The starting design is a 94-residue helical minibinder aimed at a YCII-related domain-containing protein. Its second and third helices rest against a target helix and the loop leading into it, while its fourth helix and the following loop reach the target's strands. All structures and binding effects described here come from computation rather than measurement.

Target sequence: MPRYLSLIRIEESDAVPGGPSPELIQRMEKLMEEMTKAGVLLDTAGLTPTSQGTRVHYEGGQISVTDGPFTETKEVIGGYSLLQAKDRAEAVEWTKRFLKVHEEYWTVTCEVRELMEG

Starting binder: SRLSENERKIAEFMLRHAEAFLRAYRELRARGLSEEEVVREMYGLFFRVLRGAPPEEYARFFESLGGPHDQYPVFHLSRRAVRRILDAFLREAQ

## Mutant 1: E5K/N6I

Binder Glu5 grazes target Gln52, and Asn6 has no lasting contact. How would affinity compare after E5K/N6I?

Predicted affinity is roughly unchanged, so the starting design remains the current lead. Neither new residue engages the target, suggesting that this part of the first helix contributes little.

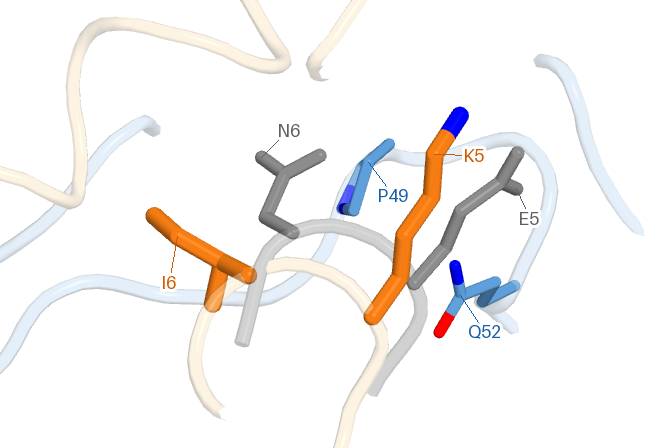
E5K/N6I near target Pro49 and Gln52, with old side chains gray, new ones orange and target residues blue. Each close-up shows one of several predicted models, with close polar atoms joined by dashes; the text counts only contacts that most of the models share.

## Mutant 2: R40E/R51A

In the binder's second helix, Arg40 makes no stable contact, while Arg51 lies against target Pro22, Ile25 and Gln26 and forms a salt bridge with Glu29. Does binding rise after R40E/R51A?

Yes, predicted binding rises, and this becomes the current lead. Ala51 still meets target Pro22 and Gln26, and Glu40 brushes Thr36. The salt bridge appears dispensable, though neither mutation can be credited alone.

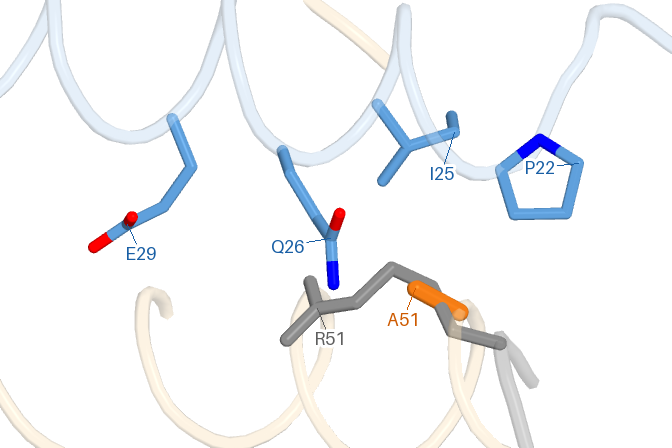
R51A beside target Pro22, Ile25, Gln26 and Glu29.

## Mutant 3: P73A

Pro73, in the binder's fourth helix, rests on target Gly46. Does P73A hurt binding?

No, it is predicted to help and is carried forward. Ala73 only grazes Gly46, but binder His69 gains hydrogen bonds to the backbone of target Leu47 and Thr48. Replacing proline restores a backbone NH, which may let the helix settle better.

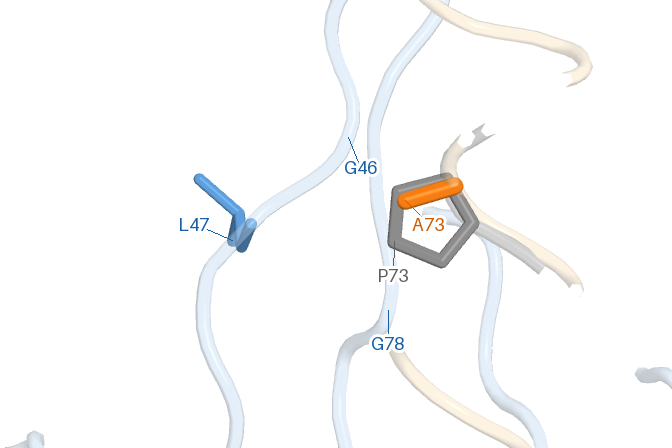
P73A near target Gly46, Leu47 and Gly78.

## Mutant 4: S78R

Binder loop residue Ser78 sits against target Ala45. What happens to affinity with S78R?

Computed affinity is lower than the current lead's. Arg78 adds a salt bridge to target Asp43 and a hydrogen bond to Tyr80, but contacts with target Gly18 and Ile10 disappear elsewhere. Accommodating the long side chain may shift the binder.

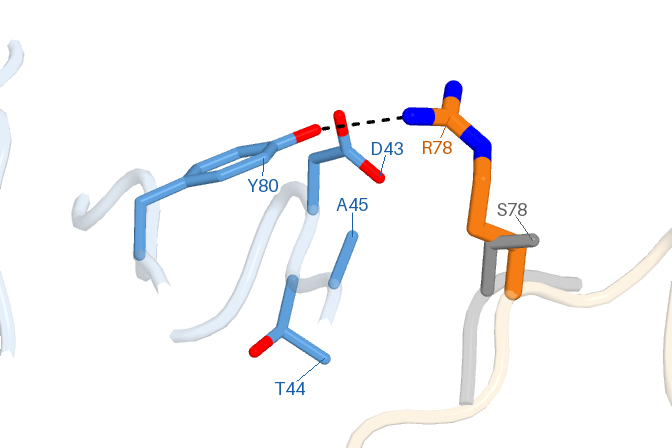
S78R with target Asp43, Ala45 and Tyr80.

## Mutant 5: Y72H/R79Q

Binder Tyr72 nestles among target Ile8, Ile10, His102 and Trp106, hydrogen bonding to His102. Binder Arg79 skims target Leu41 and Leu42. Does Y72H/R79Q strengthen binding?

No, modelled binding falls. His72 keeps only Ile10 and Trp106, and Gln79 has no steady partner. The smaller ring probably underfills this largely hydrophobic patch, although both mutations could contribute.

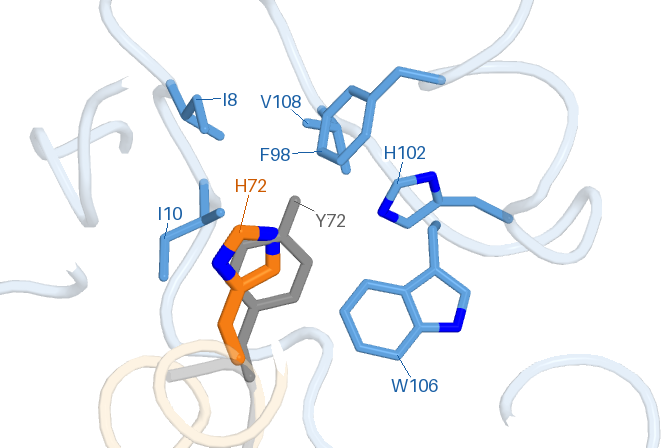
Y72H among target Ile8, Ile10, His102 and Trp106.

## Mutant 6: E63P

Glu63, in the binder's third helix, touches target Gly18. Is E63P harmful to binding?

Yes, it is predicted to hurt. Pro63 loses that contact, and proline may also distort the helix facing the target's loop.

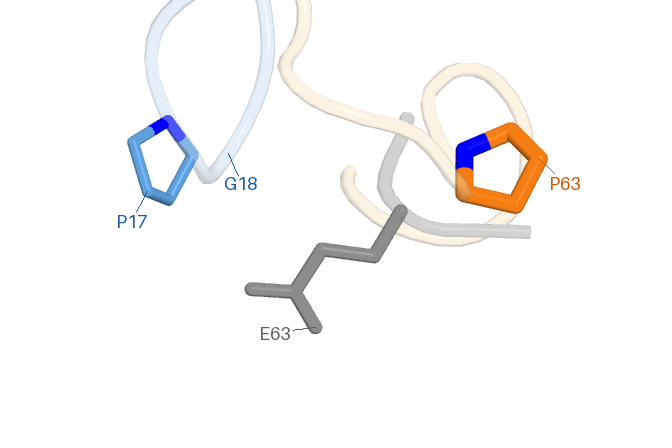
E63P beside target Pro17 and Gly18.

## Mutant 7: F47H/E63Q

Binder Phe47 leans on target Ile25 and Glu29, and binder Glu63 on Gly18. How would F47H/E63Q compare with the current lead?

Expected affinity is comparable, and the pair is not kept. His47 holds both partners, perhaps because it too is a flat ring. Gln63 loses Gly18, hinting that proline's earlier cost involves more than that contact.

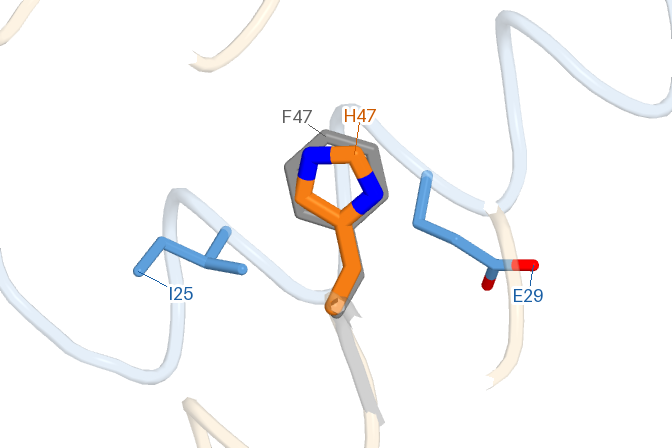
F47H against target Ile25 and Glu29.

## Mutant 8: G44R/Y58W

Binder Gly44 just reaches target Glu29. Binder Tyr58 contacts target Pro20, Pro22 and Ile25 and hydrogen bonds to the backbone of Pro20 and Ser21. Does binding improve with G44R/Y58W?

No, predicted binding falls sharply. Arg44 meets target Glu33, while Trp58 keeps the packing but loses both hydrogen bonds. The missing tyrosine hydroxyl is a plausible cause, but Arg44 may share the blame.

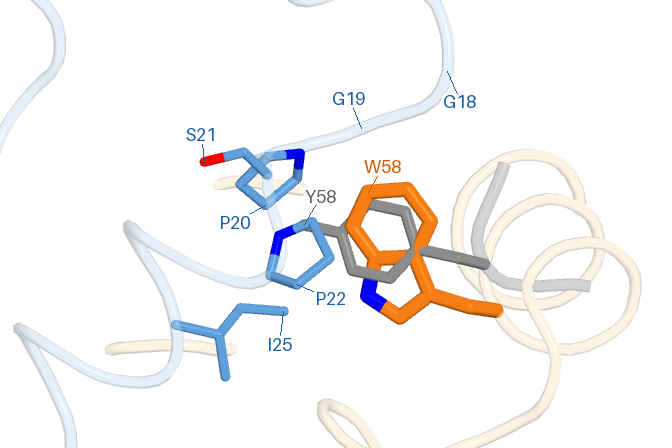
Y58W with target Pro20, Ser21, Pro22 and Ile25.

## Mutant 9: L77I

Leu77, in a binder loop, lightly touches target Thr44. Does L77I weaken binding?

No, computed binding is essentially unchanged, and the current lead stays. Ile77 makes the same glancing contact, so side-chain branching seems to matter little here.

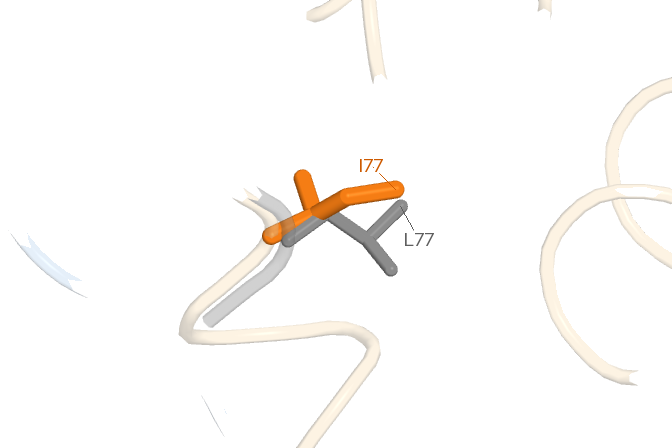
L77I, with no target residue near enough to be drawn.

## Mutant 10: A51S

Binder Ala51 now lies against target Ile25 and Gln26. Where would A51S leave affinity?

Predicted affinity is about the same, so alanine stays. Ser51 keeps both contacts and adds target Pro22. Either small side chain apparently fits beside this helix.

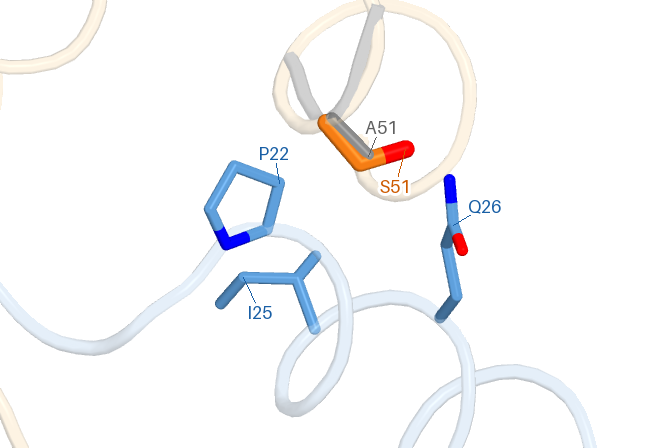
A51S beside target Pro22, Ile25 and Gln26.

## Mutant 11: G44E/L45F

Binder Gly44 grazes target Glu29, and its neighbour Leu45 has no regular target contact. Does G44E/L45F raise binding?

No, modelled binding drops. Phe45 also finds no partner, while Glu44 brings negative charge close to target Glu29 and Glu33. Repulsion is a likely explanation, though G44E is not tested alone.

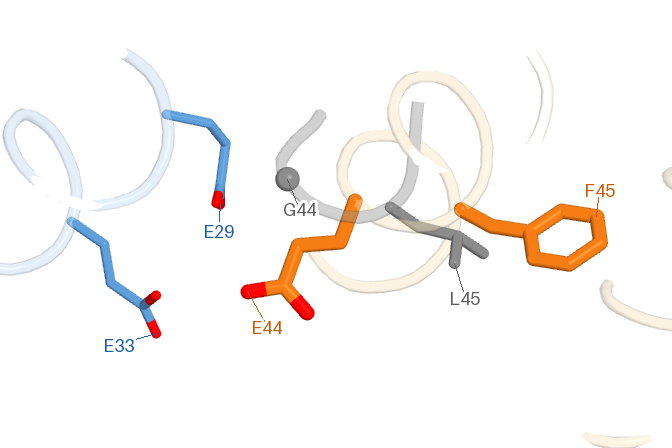
G44E/L45F near target Glu29 and Glu33.

## Mutant 12: Y72A

From the binder's fourth helix, Tyr72 spans target Ile8, Ile10, His102 and Trp106. Does Y72A impair binding?

Yes, predicted binding suffers. Ala72 holds none of these contacts, including the hydrogen bond to His102. This single mutation supports the idea that the patch needs a large side chain.

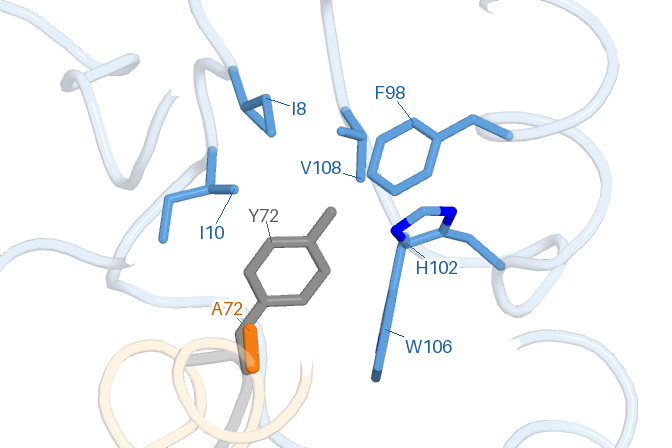
Y72A among target Ile8, Ile10, His102 and Trp106.

## Mutant 13: Y43R

Tyr43, in the binder's second helix, has no consistent target contact. How would a version differing only by Y43R fare?

It has higher predicted affinity and becomes the current lead. Arg43 merely brushes target Met32 and Thr44. Elsewhere, hydrogen bonds form to the target backbone at Val16 and Pro17 and break at Leu47 and Thr48. These contacts do not clearly explain the gain.

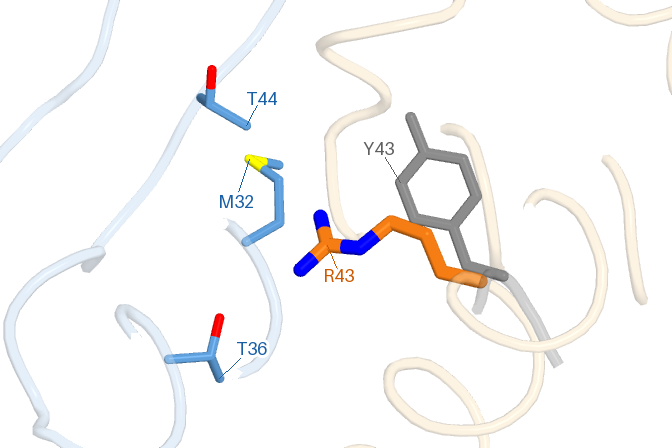
Y43R near target Met32, Thr36 and Thr44.

## Mutant 14: H76W

Binder loop residue His76 touches target Ala45 and Phe98, hydrogen bonds to Thr44 and pairs backbone to backbone with Gly46. Does binding rise after H76W?

No, computed binding stays flat, and histidine is retained. Trp76 keeps the backbone bond and spreads onto target Ile8, Gly78 and Gly79, but loses the Thr44 bond. Extra packing may simply offset that loss.

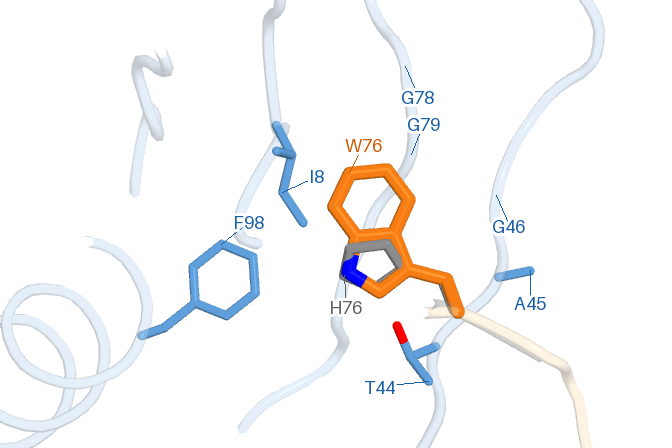
H76W with target Ile8, Thr44, Ala45, Gly46 and Phe98.

## Mutant 15: A51M/H69V

Binder Ala51 meets target Ile25 and Gln26. Binder His69 contacts target Ile10, Glu12, Thr48, Pro49 and Val76, hydrogen bonding to Glu12. Does A51M/H69V hurt binding?

Yes, it is expected to. Met51 keeps alanine's partners, but Val69 loses Thr48, Val76 and the hydrogen bond. Binder Arg48 also loses its salt bridge to target Glu29. Lost polarity at 69, added bulk at 51, or both could be responsible.

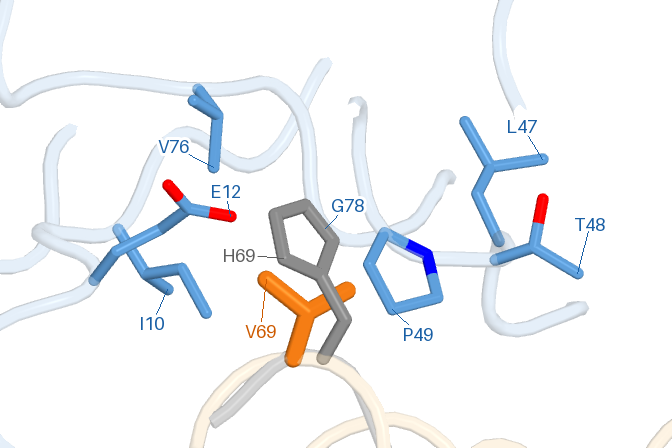
H69V among target Ile10, Glu12, Thr48, Pro49 and Val76.

## Mutant 16: F75L

Phe75, in the binder's fourth helix, presses against target Pro20, Leu24 and Ile25. How would affinity respond to F75L?

Predicted affinity is far higher, making this the current lead. Leu75 touches those residues and target Met32 only lightly. Meanwhile, binder His69 regains its bonds to the Leu47 and Thr48 backbone, and binder His76 reaches Met32. A smaller hydrophobic side chain may let the whole helix seat better.

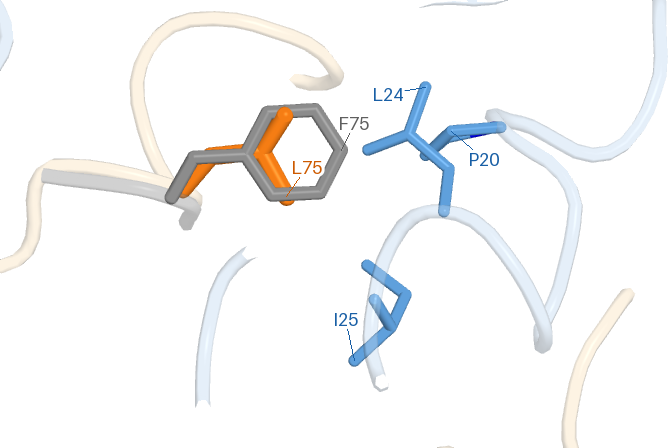
F75L beside target Pro20, Leu24 and Ile25.

## Mutant 17: F47I

Phe47, in the binder's second helix, covers target Ile25 and Glu29. Does F47I increase binding?

No, modelled binding declines. Ile47 keeps both partners, but target Glu29 switches its salt bridge from binder Arg48 to Arg43, and binder His69 loses its bond to Thr48. A beta-branched side chain may fit here less well than a flat ring.

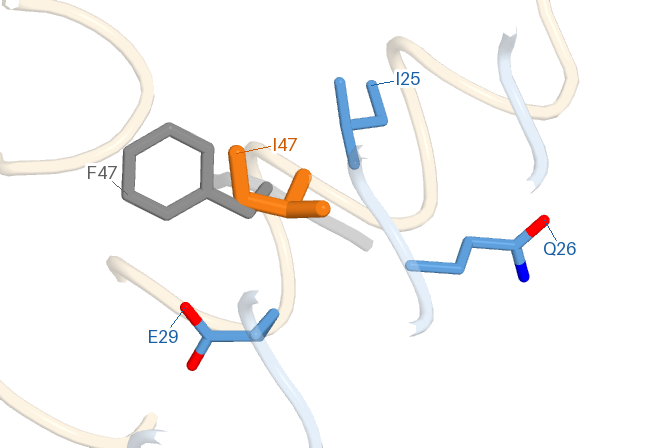
F47I near target Ile25, Gln26 and Glu29.

## Mutant 18: L75Y

Binder Leu75 sits lightly against target Pro20, Leu24, Ile25 and Met32. Does L75Y damage binding?

Yes, the predicted loss is large. Tyr75 presses on the first three, as phenylalanine does, while binder His69 loses its bond to Thr48 and His76 leaves Met32. Both aromatic rings fare far worse than leucine, consistent with crowding.

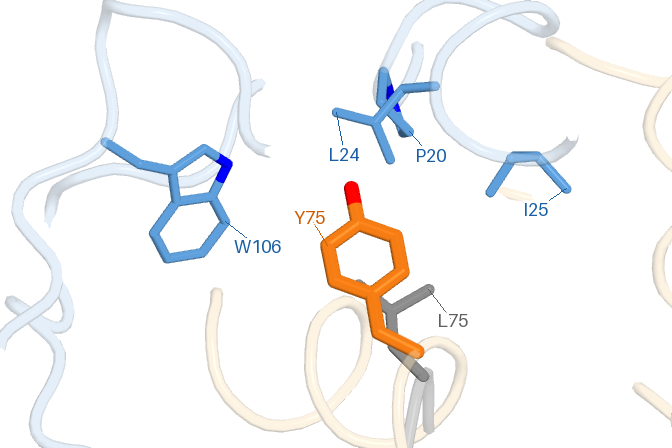
L75Y with target Pro20, Leu24, Ile25 and Trp106.

## What this target favors

The best design carries R40E/Y43R/R51A/P73A/F75L. It is predicted to bind far better than the start, with a confidently modelled interface.

Final binder: SRLSENERKIAEFMLRHAEAFLRAYRELRARGLSEEEVVEEMRGLFFRVLAGAPPEEYARFFESLGGPHDQYAVLHLSRRAVRRILDAFLREAQ

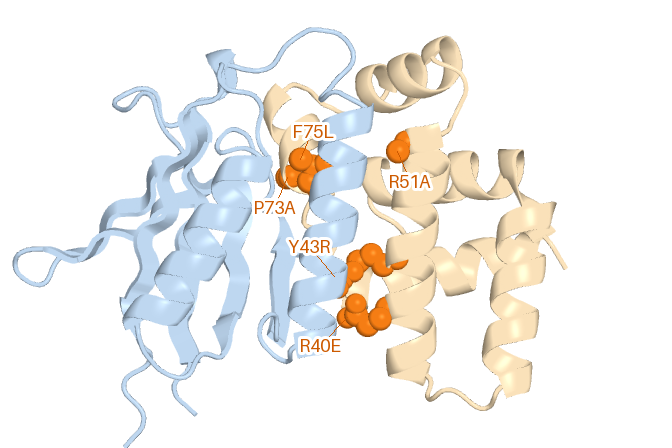
The final complex, with the target pale blue, the binder pale orange and side chains that differ from the start as orange spheres.

The predictions favor an interface centred on the binder's fourth helix: tyrosine at 72 to span the patch around target Ile8 and His102, alanine over proline at 73, and leucine over an aromatic ring at 75. Binder His69 and Tyr58 supply hydrogen bonds that appear worth keeping, though that evidence comes from paired mutations. Position 76 pairs with the backbone of target Gly46 as either histidine or tryptophan.

Along the binder's second helix, they favor arginine at 43, a flat ring at 47 and probably a small residue at 51. They disfavor isoleucine at 47, proline at 63, arginine at 78 and, less certainly, a large charged residue at 44. Added contacts at one position do not ensure better predicted binding, especially when others are lost elsewhere.